Target, Cupin type-2 domain-containing protein from Burkholderiaceae: MLIQWDDLPQGSAPRPGMSRKTVCGEQMSAMWVETSPATVFDGRLHHHPHEQMLLVIDGTVSVQIEDDVVHAEPGQLVYFRPMSRHAVVGVGPQGARYYELSAPARIDQLPGWVAGSALRY

Starting antibody Fv, numbered sequentially along each chain: VH: EVQLVESGGGLVQPGGSLRLSCAASGFDIREDLMHWVRQAPGKGLEWVAYIYAQINLTSYADSVKGRFTISADTSKNTAYLQMNSLRAEDTAVYYCARQYVYSDIDFDYWGQGTLVTVSS VL: DIQMTQSPSSLSASVGDRVTITCRASQSGSYPRAWYQQKPGKAPKLLIYSATSLLSGVPSRFSGSRSGTDFTLTISSLQPEDFATYYCQQDDSYEYTYTFGQGTKVEIK

A model of the two together, with the target as the first chain:
Amino acid sequence: MLIQWDDLPQGSAPRPGMSRKTVCGEQMSAMWVETSPATVFDGRLHHHPHEQMLLVIDGTVSVQIEDDVVHAEPGQLVYFRPMSRHAVVGVGPQGARYYELSAPARIDQLPGWVAGSALRY
Amino acid sequence: EVQLVESGGGLVQPGGSLRLSCAASGFDIREDLMHWVRQAPGKGLEWVAYIYAQINLTSYADSVKGRFTISADTSKNTAYLQMNSLRAEDTAVYYCARQYVYSDIDFDYWGQGTLVTVSS
Amino acid sequence: DIQMTQSPSSLSASVGDRVTITCRASQSGSYPRAWYQQKPGKAPKLLIYSATSLLSGVPSRFSGSRSGTDFTLTISSLQPEDFATYYCQQDDSYEYTYTFGQGTKVEIK
């Protein structure tokens, strides 16, 4: 199945100047992110048991992992161990486009996700 | 509404074994971290273990490593604590607690606890 | 495991008093994150998460702050229902462990 990002709605918790779209498979998810340089990042670190990778396609993405800040360029990959504290803290002067890959799937990134939801089907 | 109900506490001799259960409702235990926290009579809180059931990711306090095993049965929405080689210092009320993963909220829901007494 | 030093271990206060409880982590890189209230015979209740964020439904007289490895819980004007024991809590992201402070009992003067 070929995924067409243009056919998908925005995911949960959008920010001004940012587009985020997520596809969840059975065991993993991919989020496609496009940001402008005007996007504001709150710098709040978070942690979760999901293993994640961030792949930069265009621009520069600044990521804090624990006490370290790294600056990822196109073609570079940032790896997040389970339970590591991390956040995207900024993007370069032309914005950025990047993927975030997660295992297991980040269902909380899907449109219509309700925080604290316990819906079962 | 989120609810956690512990069971399986009781009196056991040193060296014995006991299995605690934490039945969850109002959320899927696959989606969050499930913790065990204990409190000896008149003492403070001591974290024991957690499980993230989706990938069977577990962690234990040093005081219980090798003796206690945390597990989950997601079909029953229930977490377990298997306690082996019990010692007098394991005497405590055992709470289960949830850590909500998606909003990085700490232990937001707790059960009422189940008492474990290790005495000869 | 990382040790938490919580002070004071107990205090006496009157209704209306400003109460301050401090929690210090034993190592840099620790991130004290939460404050809990516990009344006798009851499970703990979460008050503050992520060091400074007030859980929904918790009165605004409670606040948390952080300075390095030092974390402070403040009750701006103590109420009768606030007499309880308070615990700080942190996690160690390198060891995947959690630690509570020893507790602070707040009693009526």

All structures and outcomes here are computed predictions, with nothing measured in a lab.

## Design 1

With the starting antibody as the baseline, what does VH D104E + VL Y31F do?

Result: The predicted effect is neutral, so the baseline stays. VH D104 hydrogen-bonds to target H47, and VL Y31 rests against target R85. The mutations preserve an acid and an aromatic ring, but the variant cannot be placed reliably enough to tell whether those contacts survive.

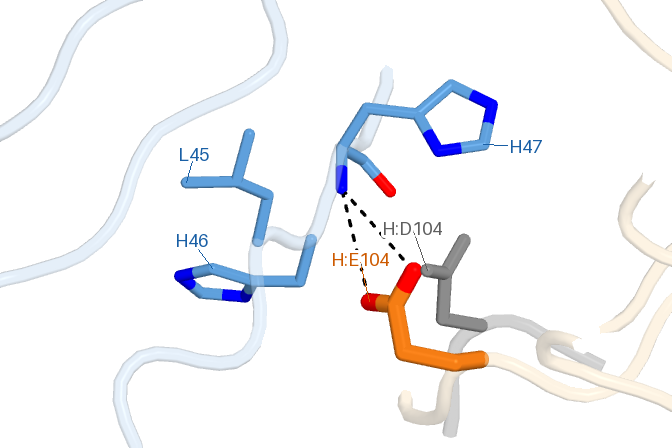
VH D104E near target L45, H46 and H47, with the old side chain gray, the new one orange and target residues blue. Dashes in these pictures mark polar contacts in a single prediction; the description keeps to bonds found in a majority of the models.

## Design 2

What happens with VL D91N alone?

Result: It is a poorer predicted binder and is dropped. The aspartate hydrogen-bonds to target H47 and forms a salt bridge with target R85. Asparagine is similar in size but neutral, so the charge probably matters, although the new pose is uncertain.

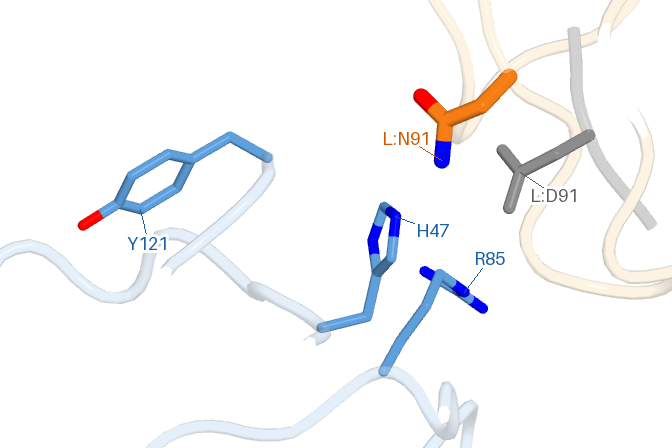
VL D91N with target H47, R85 and Y121.

## Design 3

How does VH F27Y + VL S53K fare?

Result: It scores below the baseline. VH F27 only grazes target A118, as VL S53 does target R44. Lysine near that arginine could be repelled, but without a dependable pose the cause stays open.

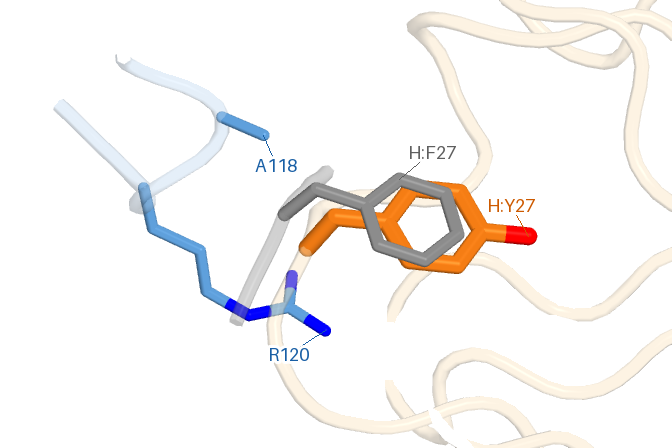
VH F27Y beside target A118 and R120.

## Design 4

What is the effect of VH G26D + VH Y52F + VL Y96R?

Result: This is a far better predicted binder and becomes the baseline. VL R96 stays against target M83 and trades tyrosine's hydrogen bond to target R81 for one to the target P82 backbone, despite the like charge of R81 nearby. VH F52 still packs against target P49 and P104, which needs no hydroxyl, while VH D26 makes no lasting contact.

The pose also shifts. VH L33 reaches target P49 and VH Y102 gains target A105 and A118, while VH Y100 loses its bond to target G116. VL Y31 and R33 leave target R85, possibly easing repulsion between the arginines. No single mutation can be credited.

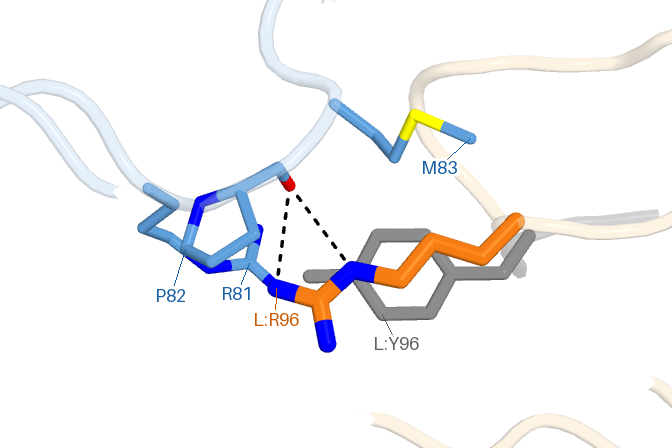
VL Y96R with target R81, P82 and M83.

## Design 5

Where does VH I55L + VH D104N + VL R96S land?

Result: It scores below the baseline. VH L55 adds contact with target P82, and VH N104 bonds backbone to backbone with target S117. However, the short VL S96 loses the P82 hydrogen bond and scarcely reaches target M83, and VH Y102 loses its bond to target H50. These losses may outweigh the gains.

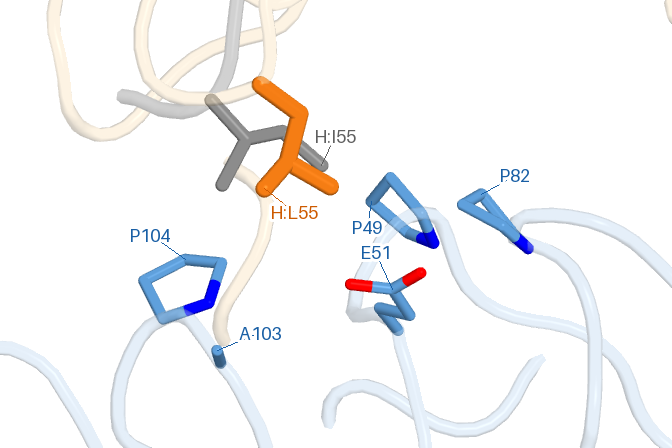
VH I55L among target P49, E51, P82, A103 and P104.

## Design 6

What follows from VH F52M + VH D104E + VL D91G?

Result: The predicted effect is strongly negative, and no reliable pose emerges. The mutations remove the VH F52 ring from target P49 and P104, and the VL D91 carboxylate from target H47. Either loss could matter, whereas VH D104 has only glancing contacts in the baseline.

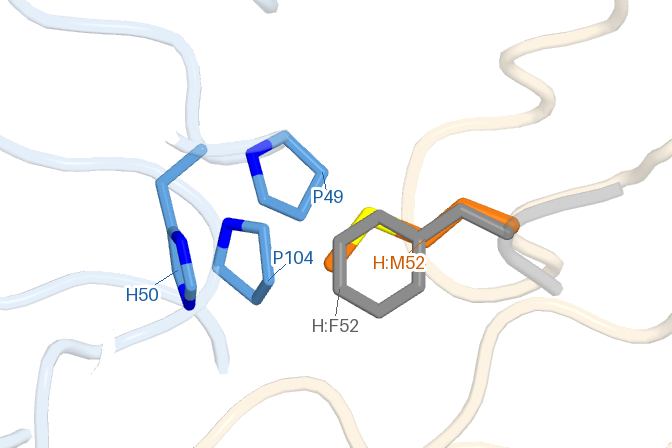
VH F52M beside target P49, H50 and P104.

## Design 7

How does VH L33D + VL S93L compare with the baseline?

Result: It scores far below, with its placement unresolved. VH L33 lies against target P49, a nonpolar ring that offers a charge little. VL S93 fits against target H47 and M83 and hydrogen-bonds to the M83 backbone, so the bulkier leucine may crowd that spot.

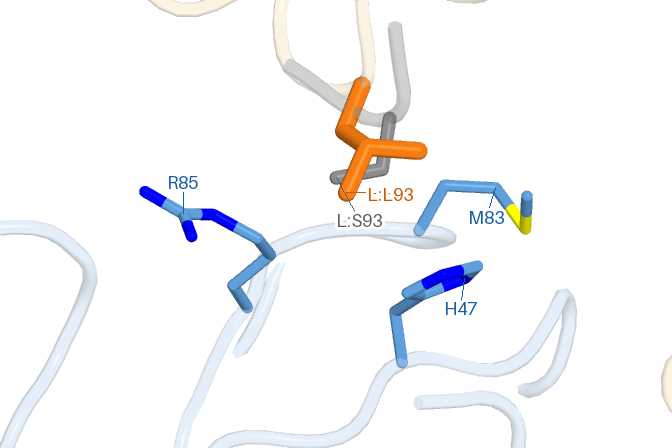
VL S93L with target H47, M83 and R85.

## Design 8

What about VH L33R + VH F52W + VL S93N?

Result: This is a much poorer predicted binder. All three side chains grow, two beside target P49 and one beside target H47 and M83. Crowding is plausible, but there is no trustworthy pose to confirm it.

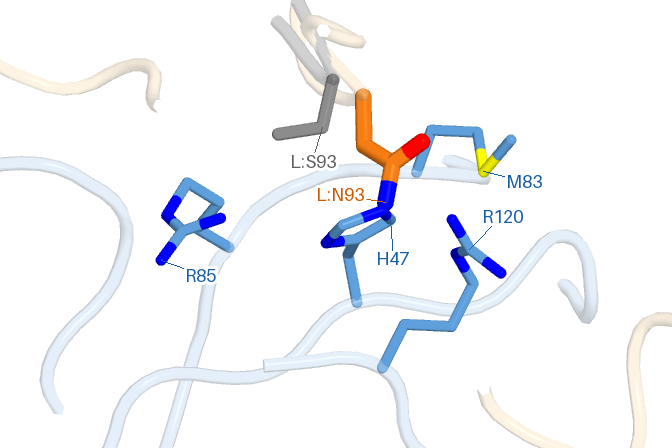
VL S93N, laid onto the earlier design's pose, with target H47, M83, R85 and R120.

## Design 9

What does VL D91E do on its own?

Result: The predicted effect is positive, and VL E91 joins the baseline. Glutamate keeps the hydrogen bond to target H47, now also packs against it, and adds a salt bridge to target R120. One extra methylene seems to give the acid enough reach to serve both partners.

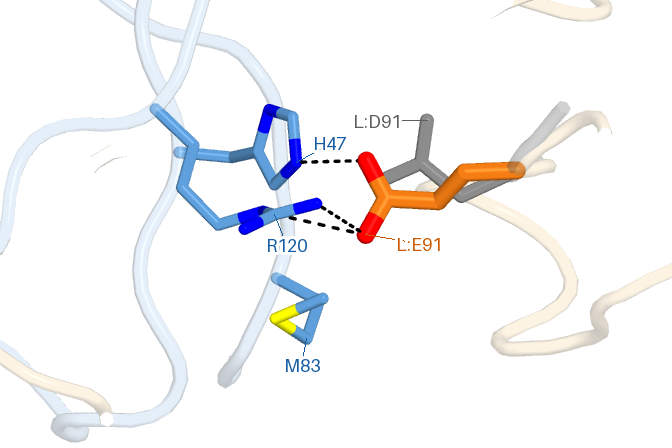
VL D91E with target H47, M83 and R120.

## Design 10

How does VL E91N change the prediction?

Result: The design scores far below the baseline. Asparagine only brushes target H47 and has no salt bridge to target R120, which also loses its bridge to VH D106. Together with Designs 2 and 9, this suggests that the position needs negative charge and benefits from length.

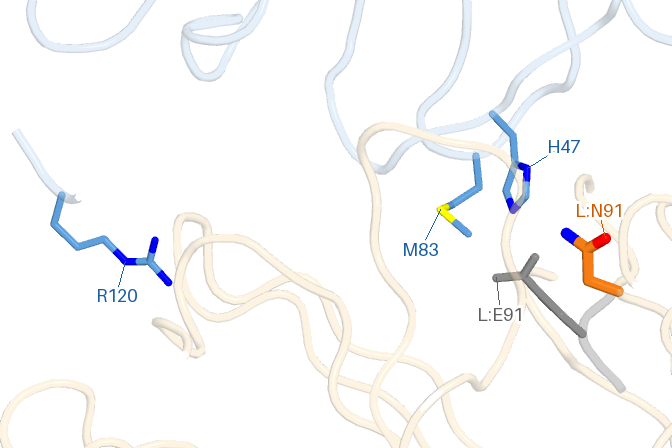
VL E91N with target H47, M83 and R120.

## Design 11

What comes of VH Y50V + VL R96Y?

Result: It is a poorer predicted binder. VL Y96 still leans on target M83 but lacks the hydrogen bond to the target P82 backbone, and VH V50 gives up a faint contact with M83. This fits a useful role for the arginine without isolating it.

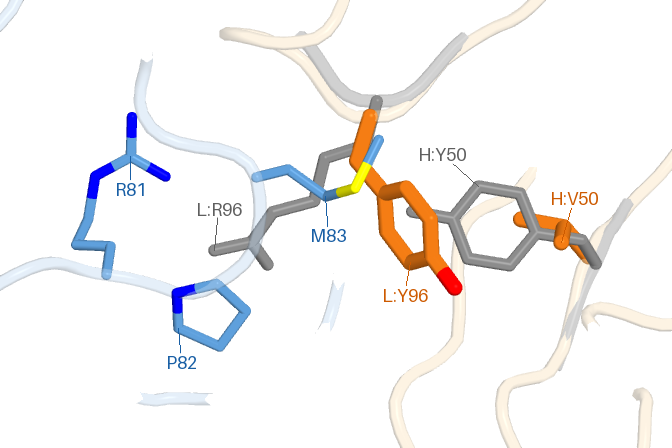
VL R96Y and VH Y50V near target R81, P82 and M83.

## Design 12

How does VH F52Y + VL E91D + VL R96Q perform?

Result: The predicted effect is large and negative. VH Y52 keeps both proline contacts, and VL Q96 retains target P82 and M83. The visible losses are at VL D91, which no longer packs against target H47 or bridges to target R120, and at VH L33, which leaves target P49. Given Design 9, the shorter acid probably contributes.

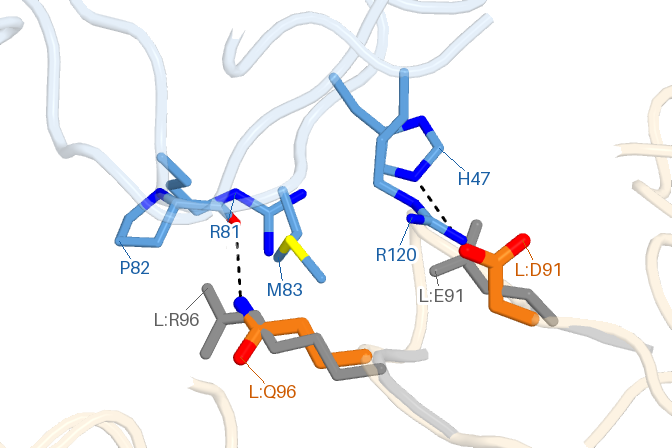
VL R96Q and VL E91D with target H47, R81, P82, M83 and R120.

## Design 13

What is the outcome of VL Y31R?

Result: It scores about level with the baseline and is not kept. The tyrosine has no stable target contact. Arginine hydrogen-bonds to the target Y121 backbone but sits near the positive target R85, so the two effects may cancel.

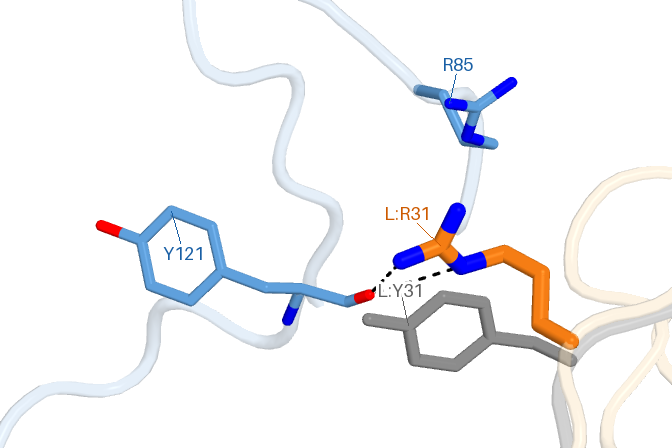
VL Y31R beside target R85 and Y121.

## Design 14

What happens with VH Q99E + VL Y94R + VL R96G?

Result: The design is a far poorer predicted binder. VH E99 gains a salt bridge to target R120, and VL R94 pairs with target E66 and D67, where tyrosine rested on E66. Yet VL G96 loses target P82 and M83, and VL E91 loses its own bridge to R120. The new charge pairs apparently cannot make up for those contacts.

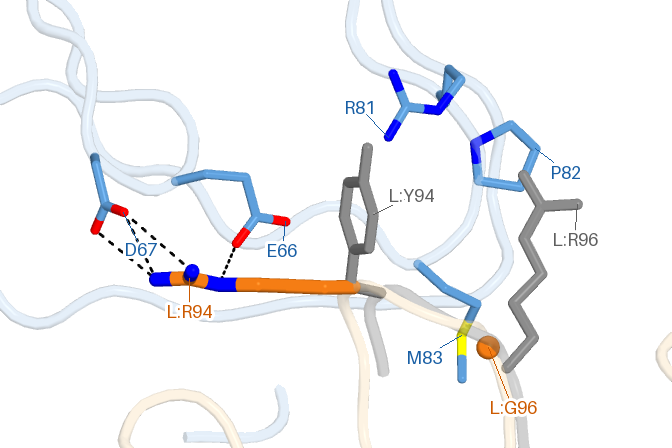
VL Y94R and VL R96G with target E66, D67, R81, P82 and M83.

## Design 15

Where does VH L33D + VH L57F rank?

Result: It scores far below the baseline, without a credible pose. The two leucines cover target P49 and P82, respectively. As in Design 7, an acid beside P49 is a suspect, though the larger VH F57 may also fit badly.

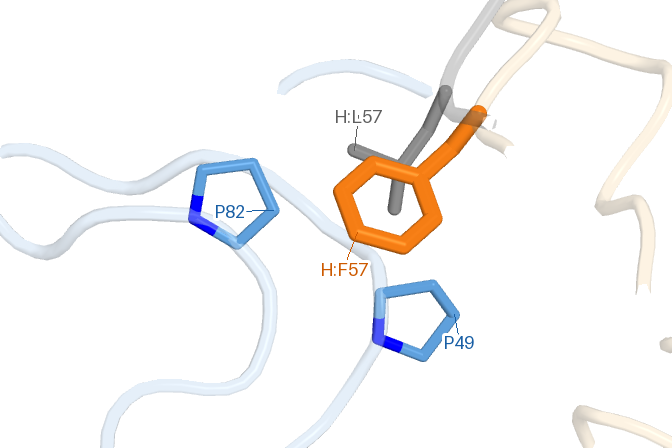
VH L57F near target P49 and P82.

## Design 16

What is the effect of VH D32N + VH S103G?

Result: It scores above the baseline, and both mutations are carried forward. VH position 32 has no persistent target contact before or after, and VH G103 keeps serine's backbone hydrogen bond with target S117. The neighboring VH Y102 settles against target A115 and S117 while giving up target H50 and its bond to target A105. Glycine may let the loop adjust, but its share cannot be separated from that of VH D32N.

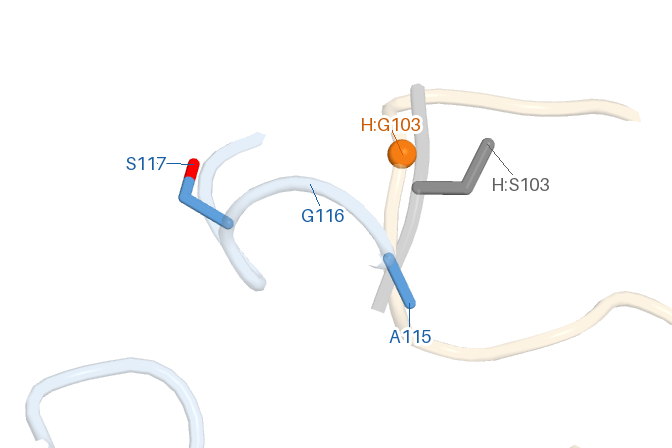
VH S103G beside target A115, G116 and S117.

## Design 17

How does VH V101P + VH G103E fare?

Result: The predicted effect is strongly negative, so neither is kept. VH P101 presses on target P49, which valine only skims, and VH E103 adds contacts with target A115 and G116. VH Y102 regains target H50 but loses A115, and VH D104 stops packing against target R120. These contacts do not explain so large a drop; a stiffer loop is one possibility.

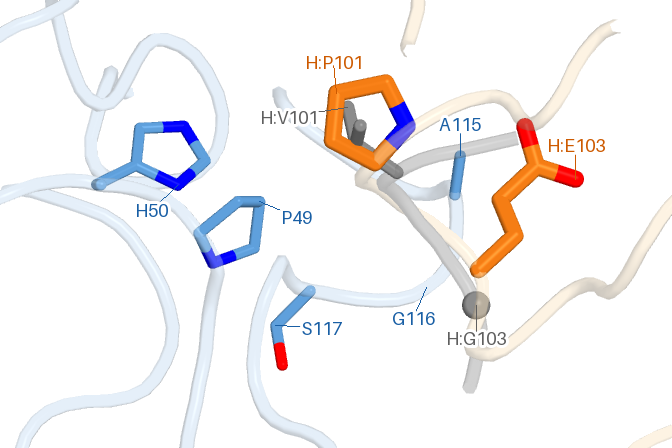
VH G103E and VH V101P with target P49, H50, A115, G116 and S117.

## What the predictions favor

The best is Design 16, a far better predicted binder than the start: VH: EVQLVESGGGLVQPGGSLRLSCAASDFDIRENLMHWVRQAPGKGLEWVAYIFAQINLTSYADSVKGRFTISADTSKNTAYLQMNSLRAEDTAVYYCARQYVYGDIDFDYWGQGTLVTVSS VL: DIQMTQSPSSLSASVGDRVTITCRASQSGSYPRAWYQQKPGKAPKLLIYSATSLLSGVPSRFSGSRSGTDFTLTISSLQPEDFATYYCQQEDSYERTYTFGQGTKVEIK

It carries VH G26D + D32N + Y52F + S103G and VL D91E + Y96R.

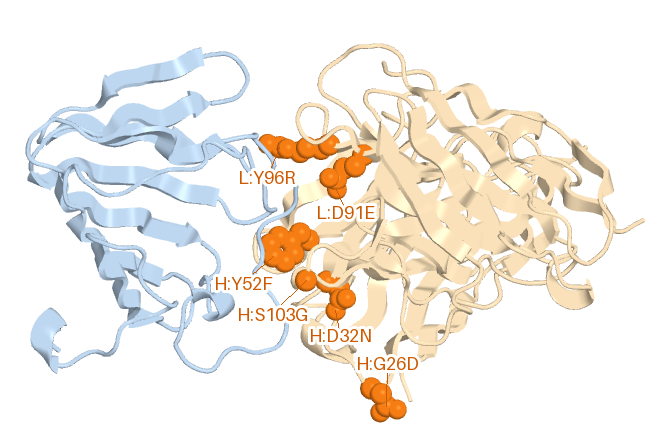
The final complex, with the target pale blue, the binder pale orange and side chains that differ from the start as orange spheres.

The clearest preference is for an acid at VL 91, ideally glutamate, which spans target H47 and R120. VH D104 and D106 also pair with that arginine.

The rest is inferred from combined mutations and modelled contacts. The predictions favor nonpolar VH L33, F52 and L57 over target prolines P49, P104 and P82. They favor a small VL S93 against target H47 and M83, and a long hydrogen-bond donor, VL R96, reaching the target P82 backbone. The aromatic VH Y102 lies against target I107, D108, W113 and the following loop, with flexible VH G103 bonded to target S117.

The changes to avoid are neutralizing VL 91, shortening VL 96, charging VH 33, enlarging VL 93 and possibly stiffening the loop around VH Y102. Added salt bridges or contacts do not by themselves make a better predicted binder.